The target is a metallopeptidase family protein from the unclassified Parcubacteria group.

Target sequence: MTSTPEADFETMIADAVNALPEQIRAKIKNVAFLIDAEKRGNLLGLYHGLPNPLKPFAPNALPDTITIYQRVVETEAKRLGEPVAKAAKRVVWHEIGHYFGFGEKKIRELEKKWEKDKRLE

Starting binder sequence: MEKGMSEEEQAAYLIKQAQKLVEMYQKAKASGGKGTEEEYQEFLKQYKQFNKDMDDFIDDPDNKDDFVIDKILLHLILGFQ

Here is the predicted structure of the unmutated complex.
């Protein structure tokens, strides 16, 4: 199975971010989205930074990063029998949840609602 | 959050705590990040307790209202700006 060209995967990431409701998208600031095209274990994505609710208490100059691991996302999409774009969107929205300071359990509950409401399609 | 609270009572409690967190955030933001270490530790303490209480709300099998969580999270997202 041929992997997704990196430029097409970049477009999927941008589309995922732009699919967020405008009120939420407007609150995401100073975040660099990175694509790692190498397989690095089983990690789908990684948010690195000070979550947004904490930023006023510890001002810093460094931007946050959200790294999406393209090969792992492609493997997960194949395992689930779904389009790579859908899997990428779920991972992007998951990591954005961490940016907003939500814990893993809350994000997993949100993912169930996104699937139920077909928000990832 | 107290055992035996109804879903409505739990939701009202969580909404009030979310409002308090937003107020603390806005005060710190208005100071330009000049808050004290004590203010940071108090916010972090309350934020951690709030997250636990949210998890307890989610885990309570008697709670049926899916929209309460969404309302609270939206309030936080909009307020933390």
């Amino acid at each position: 199975m041929t992997s997704t060209p990196e430029a097409d995967f970049e477009t999927m990431i941008a589309d995922a971010v732009n699919a967020l409701p405008e009120q939420i998208r407007a609150k995401i600031k100073n975040v660099a989205f990175l694509i790692d095209a190498e397989k690095r274990g089983n990690l789908l994505g990684l948010y690195h930074g000070l979550p947004n609710p904490l930023k006023p208490f510890a001002p810093n100059a460094l931007p946050d990063t959200i790294t999406i691991y393209q090969r792992v996302v492609e493997t997960e999409a194949k395992r689930l029998g779904e389009p790579v774009a859908k899997a990428a969107k779920r991972v992007v929205w998951h990591e954005i949840g961490h940016y907003f300071g939500f814990g893993e359990k809350k994000i997993r509950e949100l993912e169930k609602k996104w699937e139920k409401d077909k928000r990832l399609e | 959050m107290e055992k035996g609270m109804s879903e409505e009572e739990q939701a009202a409690y969580l909404i009030k705590q979310a409002q308090k967190l937003v107020e603390m955030y806005q005060k710190a933001k208005a100071s330009g990040g000049k808050g004290t270490e004590e203010e940071y530790q108090e916010f972090l303490k309350q934020y951690k307790q709030f997250n636990k209480d949210m998890d307890d709300f989610i885990d309570d099998p008697d709670n049926k209202d899916d929209f309460v969580i969404d309302k609270i999270l939206l309030h936080l997202i909009l307020g933390f700006q």

All structures and binding effects described here come from computation rather than experiment.

The first design carries I58→V in the binder's second helix and scores below the starting sequence. Valine shortens the side chain by one carbon. Neither version settles convincingly on the target, so contacts cannot explain the decline, and I58 stays.

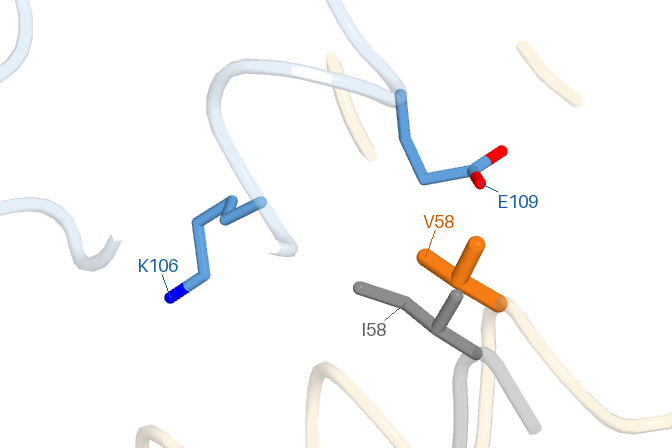
I58→V beside target K106 and E109, with the old side chain gray, the new one orange and target residues blue. Dashes in these pictures mark polar contacts in a single prediction; the text follows the consensus of the predictions, so the two can differ.

The pair A28→E + G33→M underperforms the starting sequence in silico. It adds a charge to the first helix and replaces a flexible loop glycine. With no reliable binding arrangement before or after, the cause is unclear. Both changes are dropped.

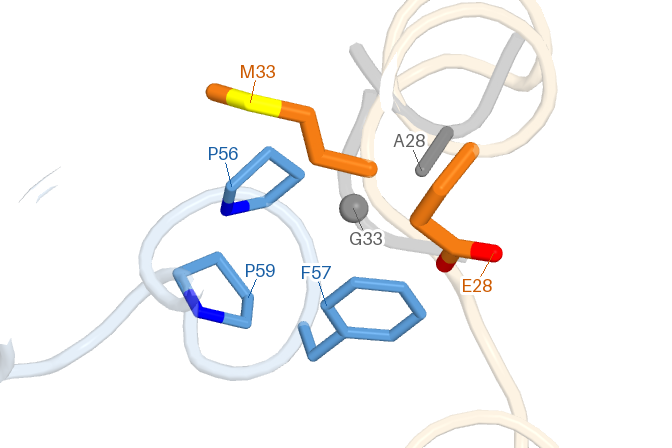
A28→E + G33→M with target P56, F57 and P59.

L74→E, in the third helix, is predicted to be damaging. A carboxylate replaces a hydrophobic side chain, but the binder's placement remains too uncertain to tie the result to any contact. The starting sequence is still the best design so far.

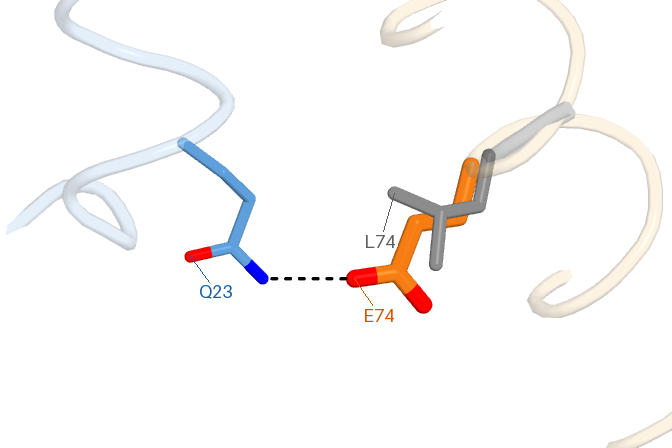
L74→E with target Q23.

Y25→N, in the first helix, is predicted to stabilize the complex greatly. The binder now takes up a well-defined position, with N25 hydrogen bonding to the backbone of target P53. The short amide plausibly reaches that backbone where a bulky tyrosine would obstruct a close approach. This becomes the best design so far, and subsequent changes build on it.

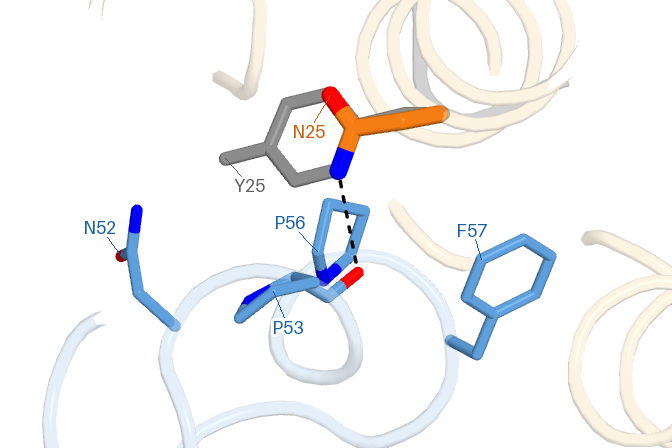
Y25→N with target N52, P53, P56 and F57.

D55→N + L76→Q scores far below the best design so far. In the second helix, D55 lies against target K105 and forms a salt bridge with target K106, while L76 in the third helix grazes target F102. With the changes, the complex is no longer well defined. Losing the charge or placing an amide beside an aromatic ring could each be responsible, and neither change is kept.

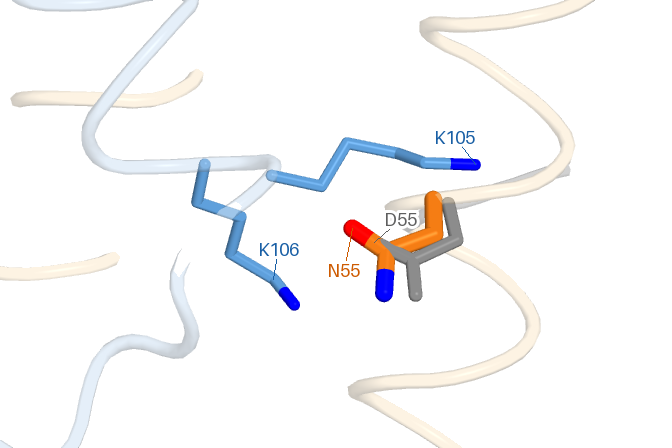
D55→N overlaid on the earlier design's binding position, with target K105 and K106.

L76→F + L78→A is predicted to diminish binding sharply. Binder L78 rests against target Q23, and its backbone hydrogen bonds to target K27; the variant has no dependable placement. Alanine may leave too little side chain against Q23, or phenylalanine may crowd the site near target F102. Both leucines stay.

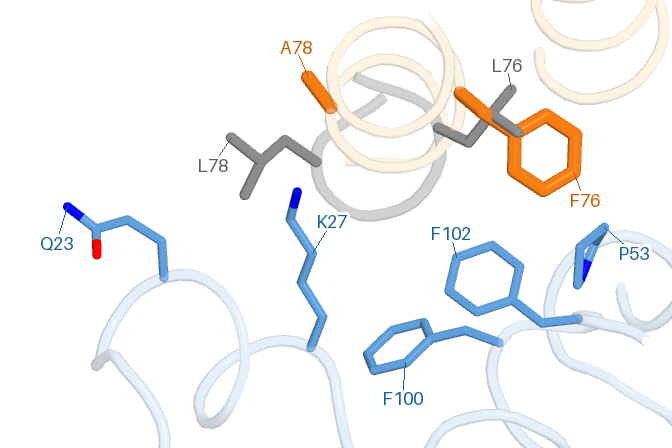
L78→A + L76→F with target Q23, K27, P53, F100 and F102.

With L74→G + I77→H, the complex is predicted to be strongly destabilized. Binder L74 contacts target I24, and I77 nestles among target I24, F100 and F102. Removing one hydrophobic side chain and making the other polar probably undermines this cluster, and glycine may also loosen the helix. The binder loses its defined position, and the pair is discarded.

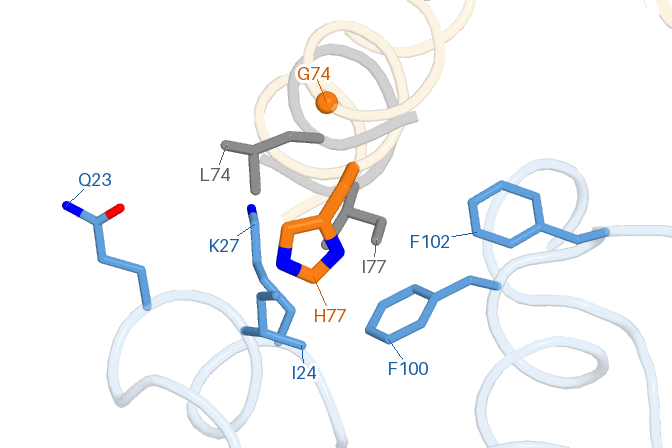
I77→H + L74→G overlaid on the earlier design's binding position, with target Q23, I24, K27, F100 and F102.

D56→A is predicted to be tolerated, scoring about level with the best design so far. Neither residue at this second-helix position touches the target consistently. Nearby, the backbone of binder N51 loses its hydrogen bond to target K106 at no evident cost. With nothing gained, D56 remains.

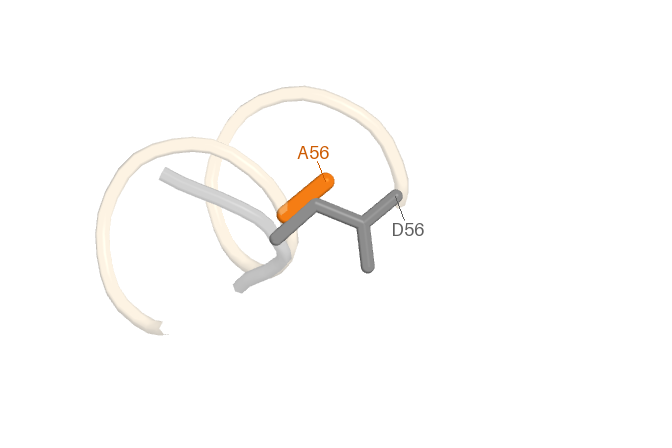
D56→A, with no target residue close enough to be drawn.

Y40→F, also in the second helix, leaves predicted binding essentially unchanged. Both rings lie against target F57, suggesting that the ring provides the contact and the hydroxyl contributes little. The tyrosine is retained.

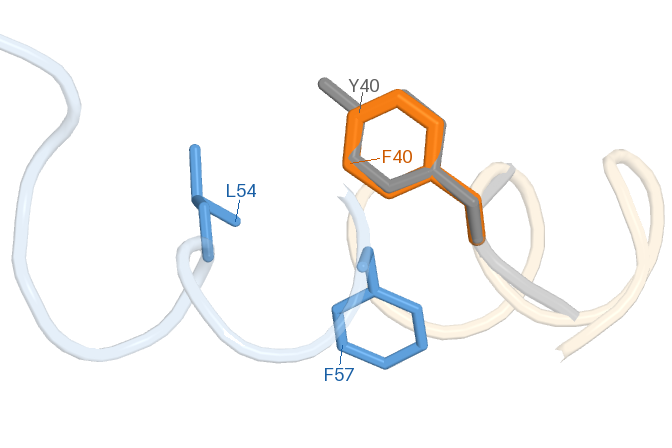
Y40→F with target L54 and F57.

The design with M54→F scores on a par with the best design so far. Either hydrophobic side chain can lean on target K106, presumably along its hydrocarbon stem. A hydrogen bond from the backbone of binder D66 to target K113 disappears without apparent penalty. M54 stays.

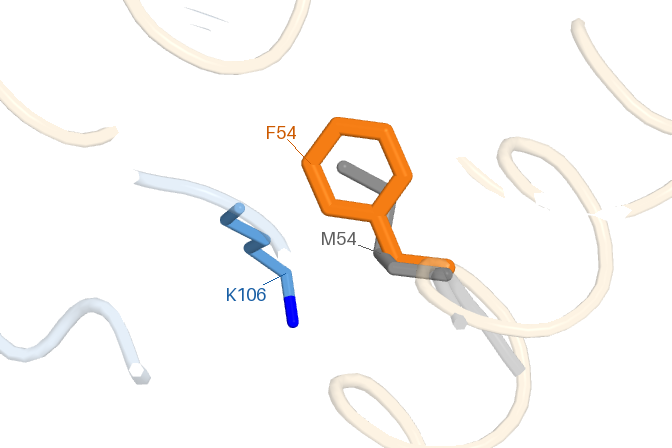
M54→F with target K106.

I77→R is predicted to be severely damaging. Isoleucine suits the nonpolar surface formed by target I24, F100 and F102, whereas arginine brings a long, charged side chain that is probably costly to bury there. No reliable complex emerges, and the change is dropped.

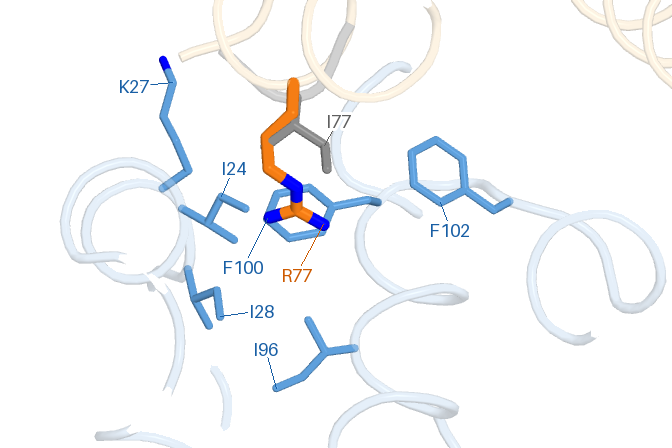
I77→R overlaid on the earlier design's binding position, with target I24, K27, I28, I96, F100 and F102.

F80→I, in the binder's terminal loop, underperforms by a wide margin in silico. Isoleucine keeps the backbone hydrogen bond to target K27 and the contact with target P53, and also reaches target N52. Binder Y47 gains packing against target P53 and G101, while binder L44 parts from target L54. The contacts do not readily explain so large a decline, although the ring may help seat the binder. F80 is kept.

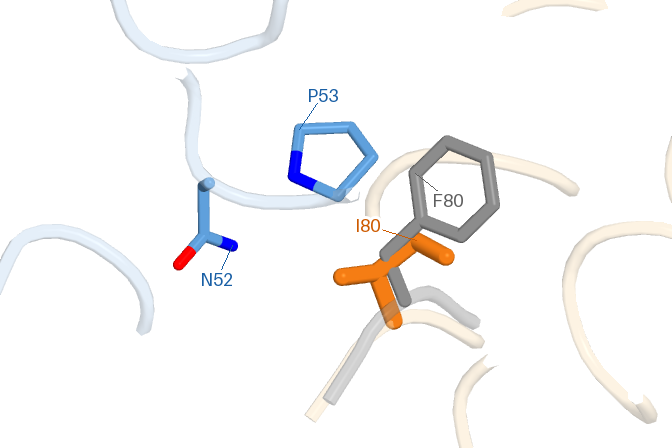
F80→I with target N52 and P53.

I77→H on its own scores far below the best design so far. As with arginine, the binder no longer holds a clear position against target I24, F100 and F102, suggesting that this patch rejects even a smaller polar group. Histidine alone is thus enough to produce a large loss like the one seen alongside L74→G. Isoleucine remains.

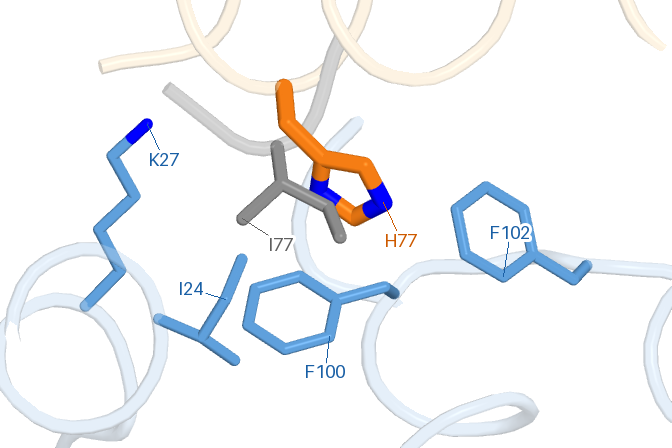
I77→H with target I24, K27, F100 and F102.

A28→S + L74→P is predicted to destabilize the complex markedly. Binder A28 fits against target P56 and F57, and L74 against target I24, but the variant's placement is uncertain. Proline probably distorts the third helix, while serine adds polarity to a nonpolar contact. Their effects cannot be separated, and neither is carried forward.

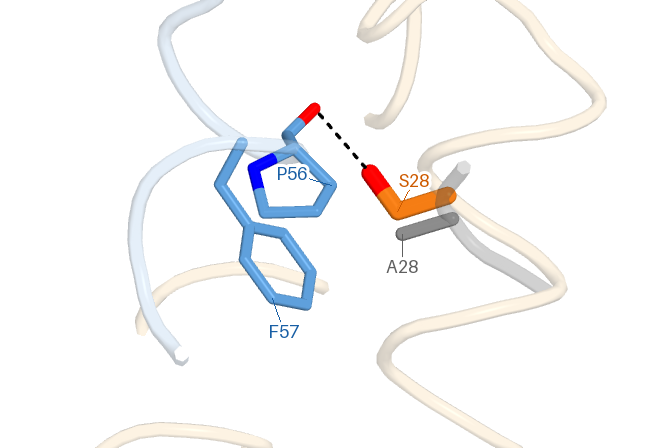
A28→S with target P56 and F57.

For G33→S + L78→I, the prediction is greatly diminished binding. Binder G33 only brushes target P56, whereas serine contacts target P59. I78 preserves the leucine's interactions with target Q23 and K27. Binder Y47 gains contact with target P53, and binder L44 loses target L54, as with F80→I. This hints at an unfavorable shift in seating but leaves the size of the loss unexplained. Both changes are set aside.

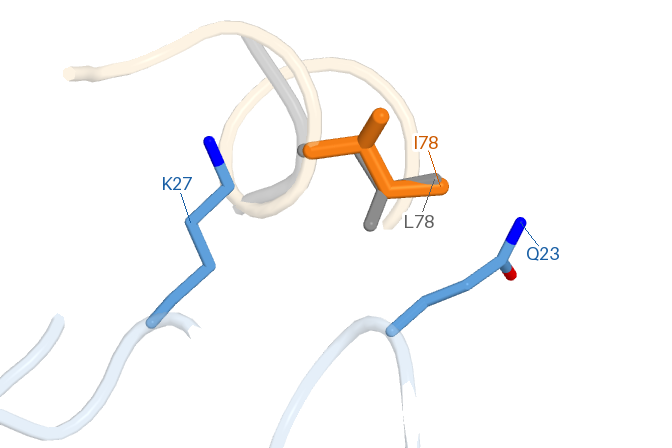
L78→I with target Q23 and K27.

N25→E + L74→V scores well below the best design so far, a large drop. Glutamate ordinarily cannot donate the hydrogen bond that N25 offers the backbone of target P53, and valine has less reach toward target I24. Either could explain why the complex loses definition, so N25 and L74 stay.

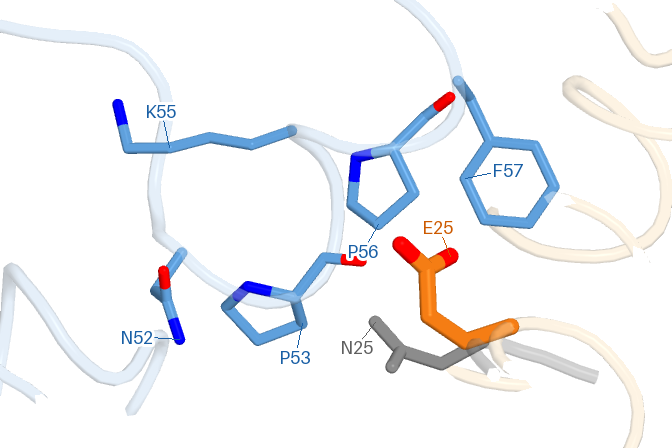
N25→E overlaid on the earlier design's binding position, with target N52, P53, K55, P56 and F57.

L78→H underperforms the best design so far in silico. Its backbone still hydrogen bonds to target K27, but the packing against target Q23 is gone. Binder L74 also loses target I24, and target K106 loses its bond to the N51 backbone and its salt bridge with D55. Leucine's particular shape seems to help position the third helix, and it is retained.

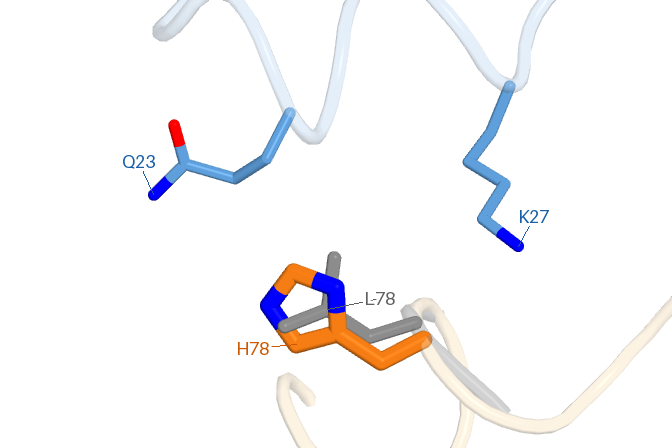
L78→H with target Q23 and K27.

N51→D + D66→S is predicted to boost binding substantially. In the binder's second helix, position 51 keeps its backbone hydrogen bond to target K106, while its side-chain hydrogen bond becomes a salt bridge. In the following loop, S66 gives up the backbone bond to target K113 and has no lasting target contact. The third helix also engages more closely: I69 meets target E109, L73 meets target K106, and L76 now rests firmly on target F102. The added charge pairing is a plausible cause, but neither change is tested alone. Both are kept.

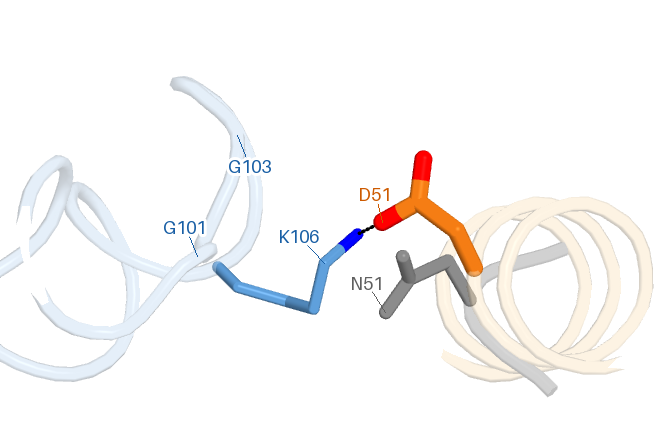
N51→D with target G101, G103 and K106.

The best design overall combines Y25→N + N51→D + D66→S. It scores far above the starting sequence and has a confidently predicted interface.

Final binder sequence: MEKGMSEEEQAAYLIKQAQKLVEMNQKAKASGGKGTEEEYQEFLKQYKQFDKDMDDFIDDPDNKDSFVIDKILLHLILGFQ

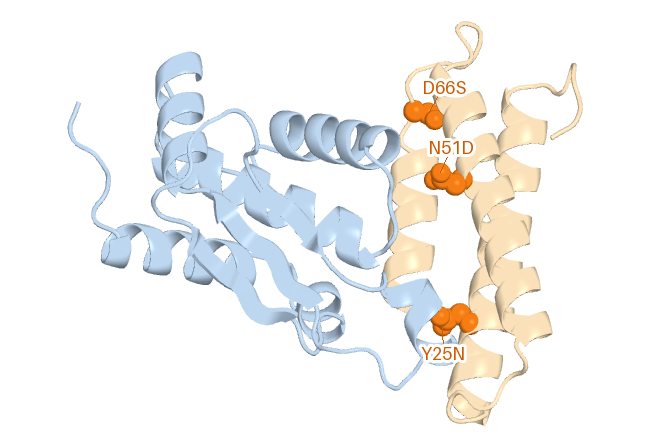
The whole final complex, with the target pale blue, the binder pale orange and side chains that differ from the start as orange spheres.

The predictions favor a binder that meets three regions of this target. Around target P53, L54, P56 and F57, they favor a short hydrogen bond donor at binder position 25, supported by A28, F43, L44, F80 and either tyrosine or phenylalanine at 40. The hydrophobic patch of target I24, F100 and F102 calls for aliphatic side chains, most clearly I77, flanked by L73, L74 and L76, with L78 against neighboring target Q23. Target K105 and K106 pair with acidic binder residues D51, D55 and D59, while I58 and either methionine or phenylalanine at 54 provide nonpolar packing.

The predictions disfavor tyrosine at binder position 25, polar or charged groups at 77, histidine at 78 and isoleucine at 80. Paired changes also suggest caution about neutralizing D55, shrinking L78 or putting glycine or proline in the third helix. Even a replacement that preserves its local contacts can weaken predicted binding, so each change is best judged across the whole interface.